The target is a molybdopterin-binding protein from Chryseobacterium.

Target sequence: MITTADLGKLPKHTLDSIQITNHLKEYKSTIKNIKGVLLKDVLSKISFKEKSPKVLSEYYIVFKAEDGYKVIFSWNEIFNTSVGDNVLVIPQVEGRLKDGFSTLSPTDFVTGRRYVKMLKTIELKKVE

Starting nanobody, numbered sequentially along the chain: QVQLVESGGGLVQPGGSLRLSCAASGFTSDFLTMGWFRQDPGKEREFVAALSTVFGSTAYADSVKGRFTISRDNAKNTLYLQMNNPKPEDTAVYYCARSLVIRFSFETLDDYYWGQGTQVTVSS

The two are predicted to dock like this:
């Protein structure tokens, strides 16, 4: 169980604003004054049994929202590209309480695709 | 396959103490969330206590905070619930729960492995 206090133990990252766009690149909203932590820093707290880079390249991360919406990132996307320097886990805060915990990938060309609100779980899975 | 076995349940006097244990076997991955839930007849299971293996932090339901303590022995792969000063309203079947996912909410009961439960009865 991860809390706002747990995330507060990790390096803080801020984003002044981001425009959320849908799959047609249509503007939906602007989110301002974002404070969160990098997904890579959350995942780095997990003691992975597997240490081989070849095997880790077969892993992906699943975000699941309360309503069943799901998105993924590959292990290498997070740990071996600049995407991972920007993917945030954002705790619920005053002014956005209805969003719950959320995640953003700000460098995506269409930002709404991997914008997950009311985050329920993060799961690390291996391709079979 | 994952098996969770609770033990330590039984009858306890109000104000006494009881310690529940949950041994896990048959797993191939480390659990990221561990916890205790309880269930009254005819109701859904309710959250009691959780431990994050990722951050080492604990969380408790308001009704048990200050009285119950969750802990683990990683070497024995065992989760504990220390129940101090139990009240008649703590009478329930207690379930050990473990999850392979990072969780942000206790509101849903999916994505858990469950034990069979152990009865705790606090005499009135």
């Amino acid at each position: 169980m991860i809390t706002t206090a747990d995330l507060g133990k990790l390096p803080k990252h801020t984003l002044d604003s981001i425009q959320i766009t849908n799959h047609l690149k249509e503007y939906k909203s602007t989110i301002k004054n974002i404070k969160g932590v990098l997904l890579k820093d959350v995942l780095s707290k997990i003691s992975f049994k597997e240490k081989s880079p070849k095997v880790l390249s077969e892993y992906y991360i699943v975000f699941k929202a309360e309503d069943g919406y799901k998105v993924i990132f590959s292990w290498n996307e997070i740990f071996n590209t600049s995407v991972g320097d920007n993917v945030l886990v954002i705790p619920q805060v005053e002014g956005r309480l209805k969003d719950g915990f959320s995640t953003l990938s700000p460098t995506d060309f269409v930002t709404g695709r991997r914008y997950v609100k009311m985050l329920k779980t993060i799961e690390l899975k291996k391709v079979e | 396959q994952v098996q969770l076995v609770e033990s330590g349940g039984g009858l306890v006097q109000p104000g006494g103490s009881l310690r529940l244990s949950c041994a896990a076997s048959g797993f191939t991955s480390d659990f990221l969330t561990m916890g205790w839930f309880r269930q009254d007849p005819g109701k859904e299971r309710e959250f009691v206590a959780a431990l994050s293996t990722v951050f080492g932090s604990t969380a408790y339901a308001d009704s048990v905070k200050g009285r119950f303590t969750i802990s683990r022995d990683n070497a024995k792969n065992t989760l504990y619930l220390q129940m101090n000063n139990p009240k008649p309203e703590d009478t329930a079947v207690y379930y050990c729960a473990r999850s392979l996912v990072i969780r942000f909410s206790f509101e849903t009961l999916d994505d858990y492995y469950w034990g069979q439960g152990t009865q705790v009865t606090v005499s009135s």

All structures and binding outcomes here were predicted computationally, and none was measured in an experiment.

## Variant 1: F55->K

The edit F55->K, in the binder's CDR2, came out far behind in the prediction against the starting design, which served as the first reference. F55 had rested against the target's I2, D6, L10 and K45, and with lysine the model found no reliable placement for the binder. Burying a charge beside isoleucine and leucine is costly, so this site probably needs a nonpolar group.

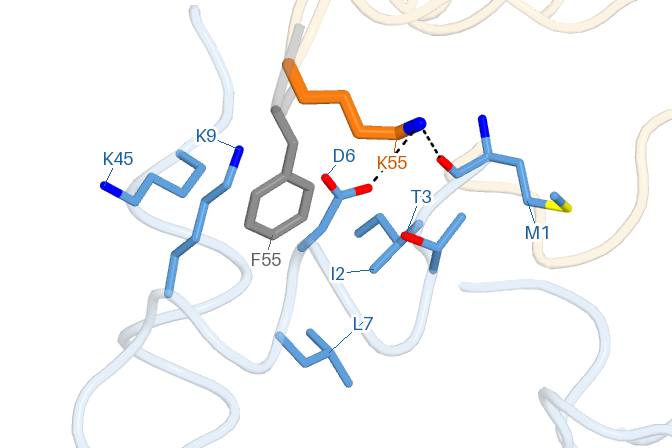
F55->K near target residues I2, D6, L7 and K45, with the old side chain in gray, the new one in orange and the target's residues in blue. The close-ups each come from a single predicted structure, whose polar contacts are dashed; the text counts only contacts that most of the models share.

## Variant 2: F104->Y, D111->P

Together, the CDR3 edits F104->Y and D111->P fell far behind in the prediction. F104 had sat among the target's hydrophobic I2, V89, F101, L119 and I122, while D111 formed a salt bridge with target K64. The variant had no dependable binding geometry. A buried hydroxyl, a lost charge pair or a proline-constrained backbone could each have been responsible.

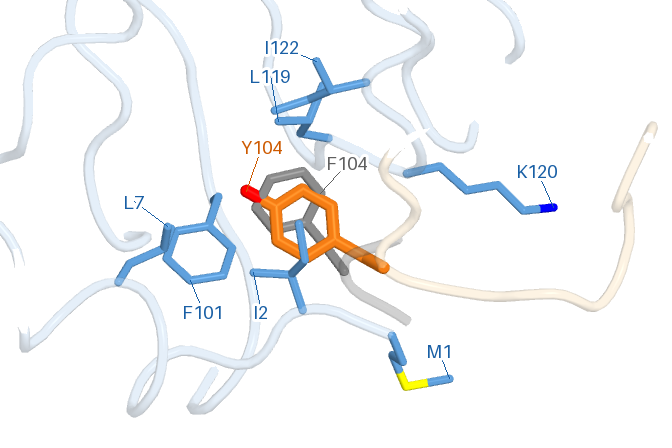
F104->Y with target residues I2, F101, L119 and I122.

## Variant 3: R103->K

R103->K in CDR3 came out ahead in the prediction and became the reference. Arginine had lain against target M1 and T121 and made a backbone hydrogen bond with I2, whereas lysine only grazed I2, K120 and T121.

The backbone bond to target I2 passed to the binder's F104. Binder F55 gained target L7 and a backbone hydrogen bond to K9 but left K45, and binder I102 lost contact with target I2 and I46. The slimmer side chain may have let the loops settle differently, since its own contacts do not explain the gain.

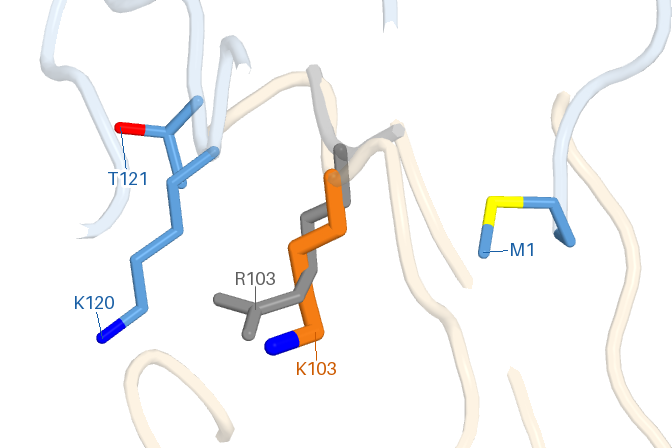
R103->K with target residues M1, K120 and T121.

## Variant 4: I102->N

With I102->N in CDR3, the design dropped far behind in the prediction. I102 had met the target's strand residue I122 through both backbone hydrogen bonding and side-chain packing. Asparagine can offer the same backbone bonding, yet the binder could no longer be placed with confidence. This suggests that the hydrophobic side chain helped hold the pairing together.

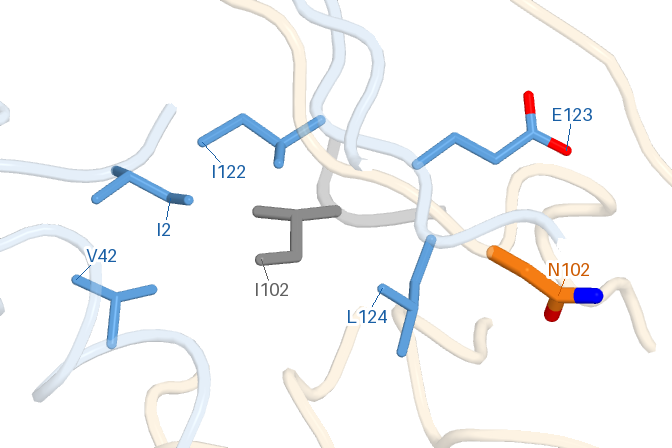
I102->N overlaid on the earlier design's pose, with target residues I2, V42 and I122.

## Variant 5: E107->G

E107->G in CDR3 finished about level with the reference in the prediction and was not kept. Glutamate had only brushed target M1, and glycine made no lasting contact. Elsewhere, binder F104 gained contact with target V89, and binder S57 lost its hydrogen bond to target D6. The glutamate side chain appeared to contribute little.

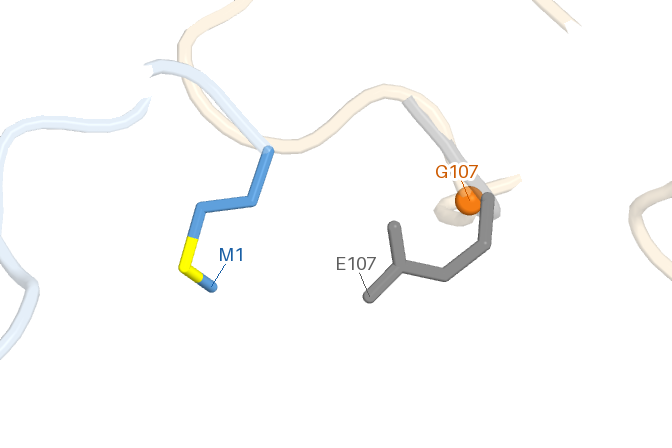
E107->G beside target residue M1.

## Variant 6: L32->F, V101->T, D111->P

Combining L32->F in CDR1 with V101->T and D111->P in CDR3 left the design far behind in the prediction. L32 had touched target I46, V101 had lain over T121 and E123, and D111 by then made only glancing contact with K64, K120 and T121. No convincing complex emerged. Proline at 111 was shared with variant 2, which makes it a suspect, but it was never tested alone.

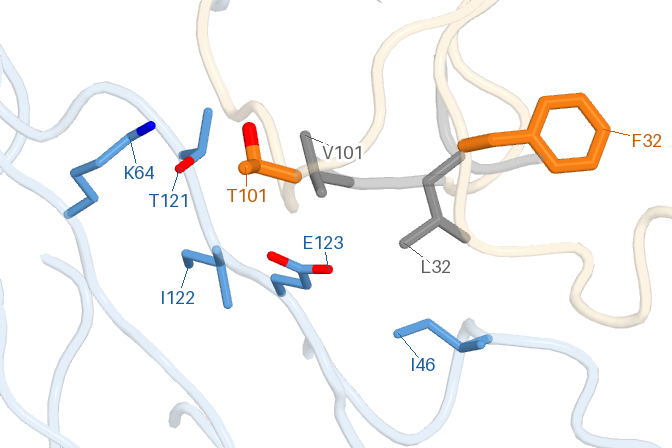
V101->T and L32->F overlaid on the earlier design's pose, with target residues I46, T121 and E123.

## Variant 7: L32->W, S57->E, I102->Y

The prediction put L32->W, S57->E in CDR2 and I102->Y, made together, far behind. In the reference, L32 contacted target I46, S57 hydrogen-bonded to target D6, and I102 paired with target I122. The variant's position on the target was uncertain. The large rings may have crowded sites that fitted aliphatic side chains, and glutamate may have been repelled by D6.

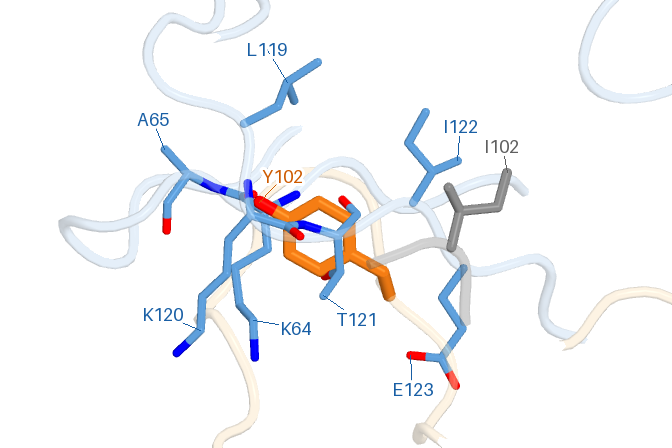
I102->Y overlaid on the earlier design's pose, with target residues T121, I122 and E123.

## Variant 8: S29->F

S29->F in CDR1 moved ahead in the prediction and was carried forward. Serine had made no persistent contact, but phenylalanine nestled against the target's I46, F48, Y59 and L124, a largely hydrophobic patch well suited to an aromatic ring.

Its neighbours engaged too. Binder F27 met target K49, and binder T28 and D30 formed backbone hydrogen bonds with target K49 and S47, respectively. CDR2 gave up its hydrogen bonds from F55 to target K9 and from S57 to target D6. The ring probably anchored CDR1 along the target's loop, outweighing those losses.

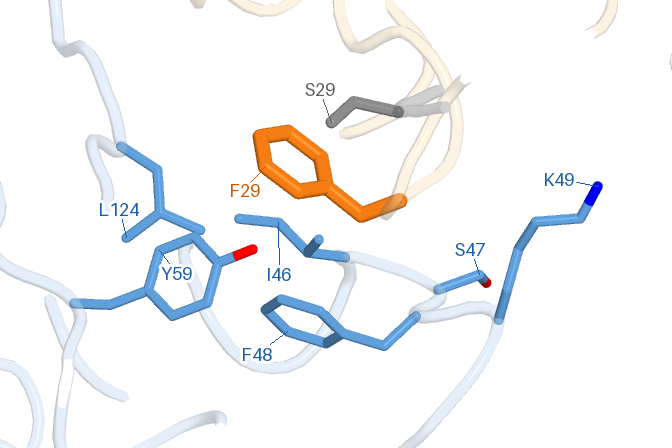
S29->F with target residues I46, F48, Y59 and L124.

## Variant 9: V101->A, S105->D, F106->Y

The CDR3 edits V101->A, S105->D and F106->Y jointly came out ahead in the prediction, and all were kept. Alanine retained valine's contacts with target T121 and E123, and tyrosine retained phenylalanine's with M1 and I2. D105 pressed against target M1, which serine had only skimmed.

Binder D111 regained its salt bridge with target K64, though it also neared the like-charged E123. Binder D30 lost its packing with target S47, and binder G56 its backbone bond to target K9. These mixed changes do not single out any one edit as the cause.

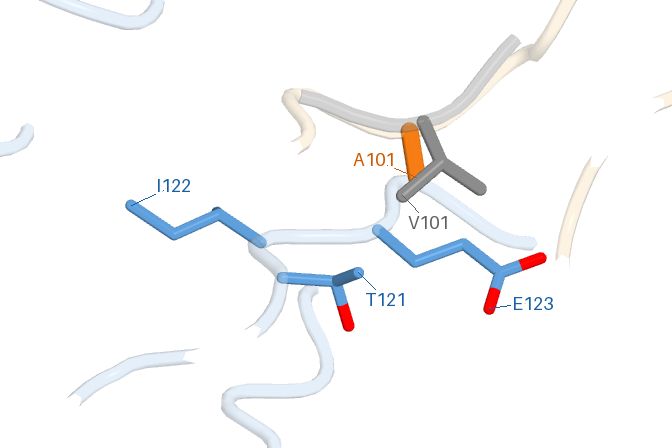
V101->A with target residues T121, I122 and E123.

## Variant 10: F29->V, A101->T

Pairing F29->V with A101->T put the design behind in the prediction. Valine still reached the target's F48 and Y59 but lost I46 and L124, while threonine touched target T121 and E123 as alanine had. Binder G56 regained its bond to target K9, and binder D111 no longer lay close to target E123. Incomplete filling of the hydrophobic patch is the likeliest explanation, although threonine may have contributed.

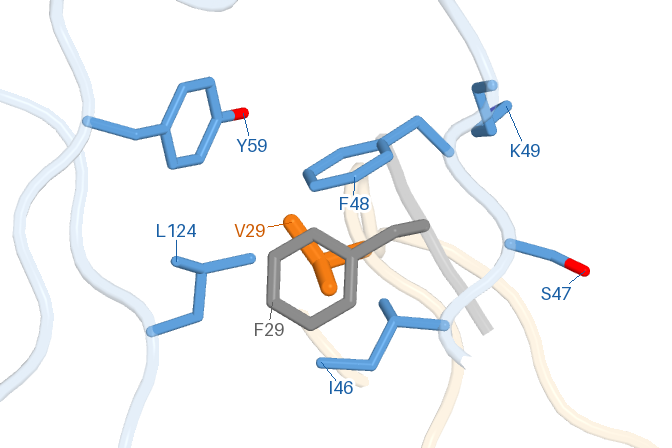
F29->V with target residues I46, F48, Y59 and L124.

## Variant 11: F27->L, A101->F, D111->L

A variant carrying F27->L in CDR1, A101->F and D111->L also trailed in the prediction. L27 made a backbone hydrogen bond to target K49, which F27 had only brushed. Phenylalanine at binder position 101 reached no partners beyond target T121 and E123. Leucine at 111 escaped the repulsion from target E123 but gave up the salt bridge with K64 and scarcely met T121. Losing that charge pair may have outweighed the gains.

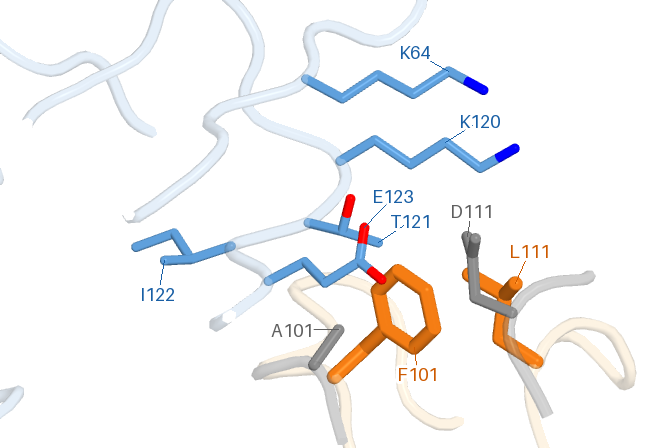
A101->F and D111->L with target residues K64, T121 and E123.

## Variant 12: D30->G, L32->F

D30->G and L32->F, both in CDR1, landed far behind in the prediction. The backbone hydrogen bond between D30 and target S47 gave way to a faint contact, while F32 touched target I46 as leucine had. Glycine can make such a bond, so its flexibility or the bulk of the nearby ring may have disturbed the loop.

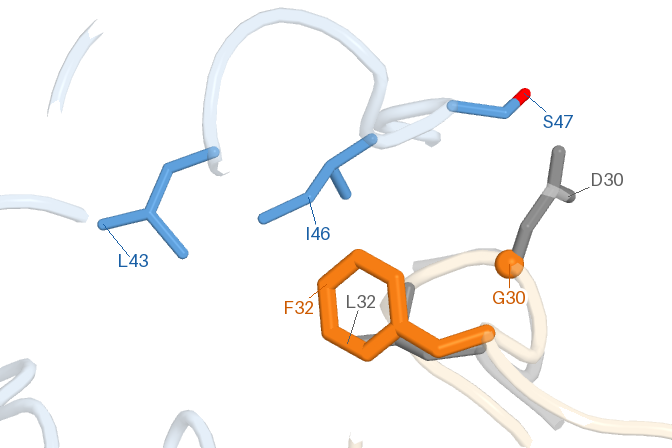
L32->F and D30->G with target residues L43, I46 and S47.

## Variant 13: D30->Y, D110->Y

With D30->Y and the CDR3 edit D110->Y, the design came out far behind in the prediction. Position 30 lost its backbone bond with target S47 and turned toward F48, Y59 and L124, the patch that binder F29 occupied in the reference. Y110 lay against target K120 but could not reproduce aspartate's salt bridge. The added packing apparently did not repay the lost polar interactions.

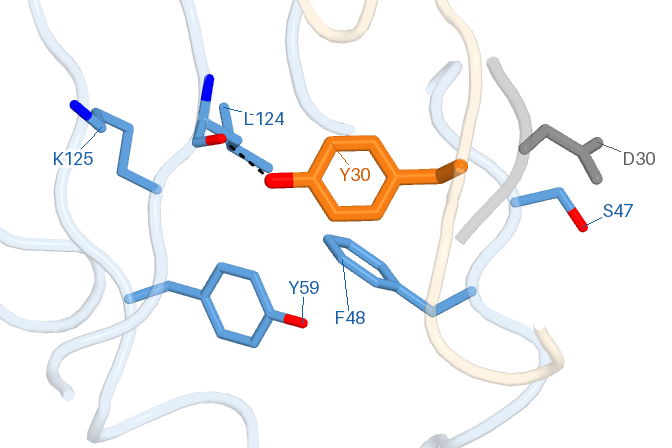
D30->Y with target residues S47, F48, Y59 and L124.

## Variant 14: F55->L, A101->I

F55->L with A101->I ended far behind in the prediction. F55 had covered the target's I2, D6, L7 and L10 and made a backbone bond to K9, whereas leucine reached only I2 and V42. Isoleucine at 101 found no new partners, and binder D111 lost its salt bridge with target K64. Alongside variant 1, this suggests that position 55 needs a broad ring as well as hydrophobicity, though the second edit clouds the comparison.

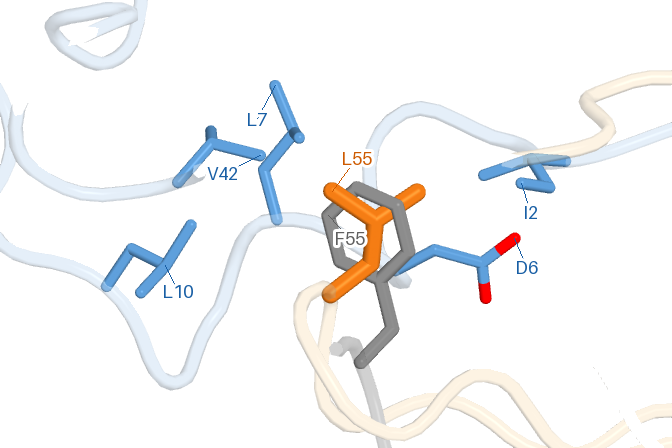
F55->L with target residues I2, D6, L7, L10 and V42.

## Variant 15: F29->Y, S57->R

F29->Y and S57->R together pulled ahead in the prediction and formed the new reference. Tyrosine kept the ring's contacts with target I46, F48, Y59 and L124 and added a hydrogen bond to the L124 backbone. Where serine had only grazed target D6 and K9, arginine lay along I2 and D6 and formed a salt bridge with D6.

Binder G56 and Y106 also gained hydrogen bonds, to target K9 and M1 respectively, while binder F104 lost its packing with target K120. Both edits gave a polar group a suitable partner, so either or both may have helped.

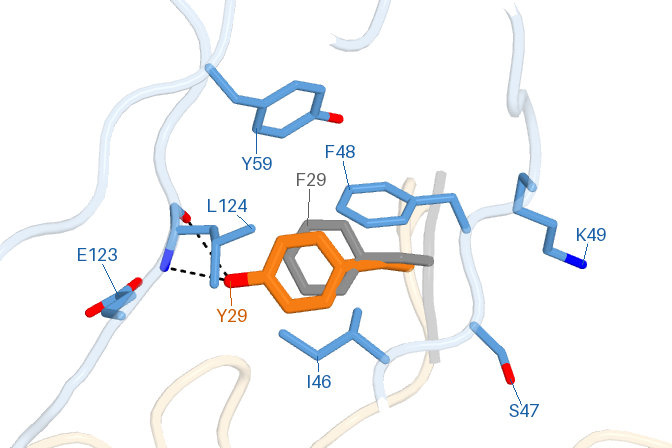
F29->Y with target residues I46, F48, Y59 and L124.

## Variant 16: I102->P

The single edit I102->P sent the design far behind in the prediction. Isoleucine had packed with target I122 and hydrogen-bonded to its backbone, and with proline no trustworthy complex was found. Proline lacks an amide hydrogen and fits poorly into an extended strand. With variant 4, this suggests that the site needs both a suitable backbone and a nonpolar side chain.

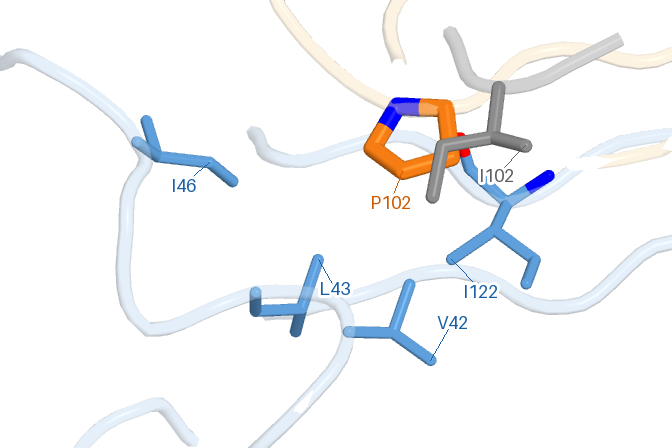
I102->P with target residues V42, I46 and I122.

## Variant 17: V54->I

V54->I in CDR2 roughly tied with the reference in the prediction and was not adopted. Both side chains rested against the target's V42 and K45. The extra carbon reached no new partner, and the site seemed to tolerate either residue.

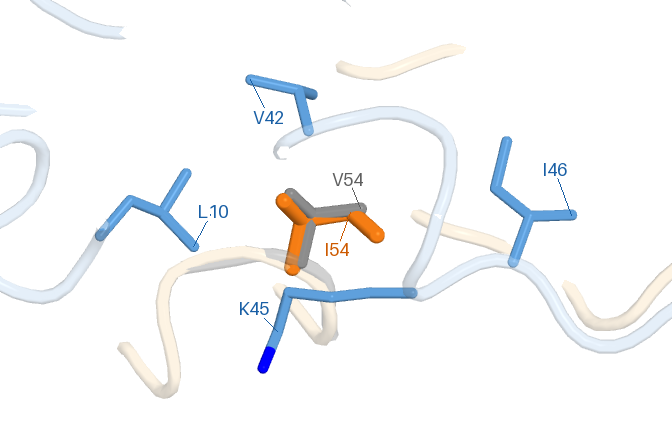
V54->I with target residues L10, V42, K45 and I46.

## The final design

The best design overall was variant 15, which came out far ahead of the start in the prediction and had a confidently modelled interface. It carried S29->Y (by way of phenylalanine), S57->R, V101->A, R103->K, S105->D and F106->Y.

Final sequence: QVQLVESGGGLVQPGGSLRLSCAASGFTYDFLTMGWFRQDPGKEREFVAALSTVFGRTAYADSVKGRFTISRDNAKNTLYLQMNNPKPEDTAVYYCARSLAIKFDYETLDDYYWGQGTQVTVSS

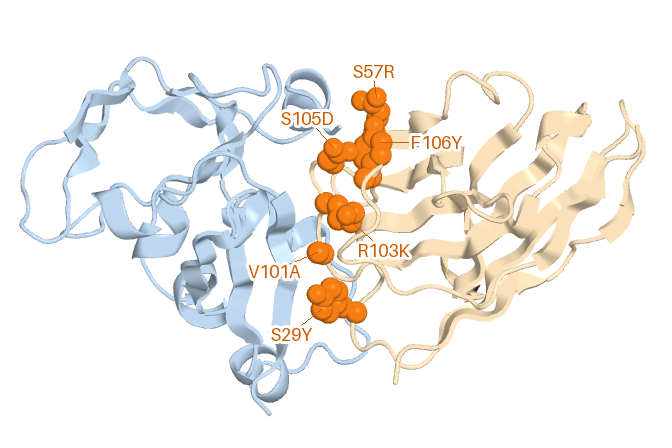
The whole final complex, with the target in pale blue, the binder in pale orange and the side chains that differ from the start as orange spheres.

## What this target wants

The predictions favor hydrophobic anchors supported by backbone hydrogen bonds. In CDR3, isoleucine at 102 pairs with target I122, and phenylalanine at 104 sits among target I2, F101, L119 and I122 while its backbone bonds to I2 and K120. In CDR2, phenylalanine at 55 covers target I2, D6, L7 and L10. In CDR1, an aromatic ring at 29 fills the patch formed by target I46, F48, Y59 and L124, flanked by backbone bonds from T28 and D30.

Around these anchors, the favored design matches charges: binder R57 with target D6, D110 with K120, and D111 with K64. It has lysine at 103 and a small residue at 101, where larger side chains found no extra partners. Positions 54 and 107 tolerated the edits tried.

The clearest things to avoid are lysine at 55 and asparagine or proline at 102, each of which alone put a design far behind in the prediction. Shrinking the rings at 29 or 55, placing aromatics at 32, using tyrosine at 104 or glutamate at 57, and replacing the aspartates at 30, 110 or 111 were also disfavored, but only in combinations, so those warnings are less certain.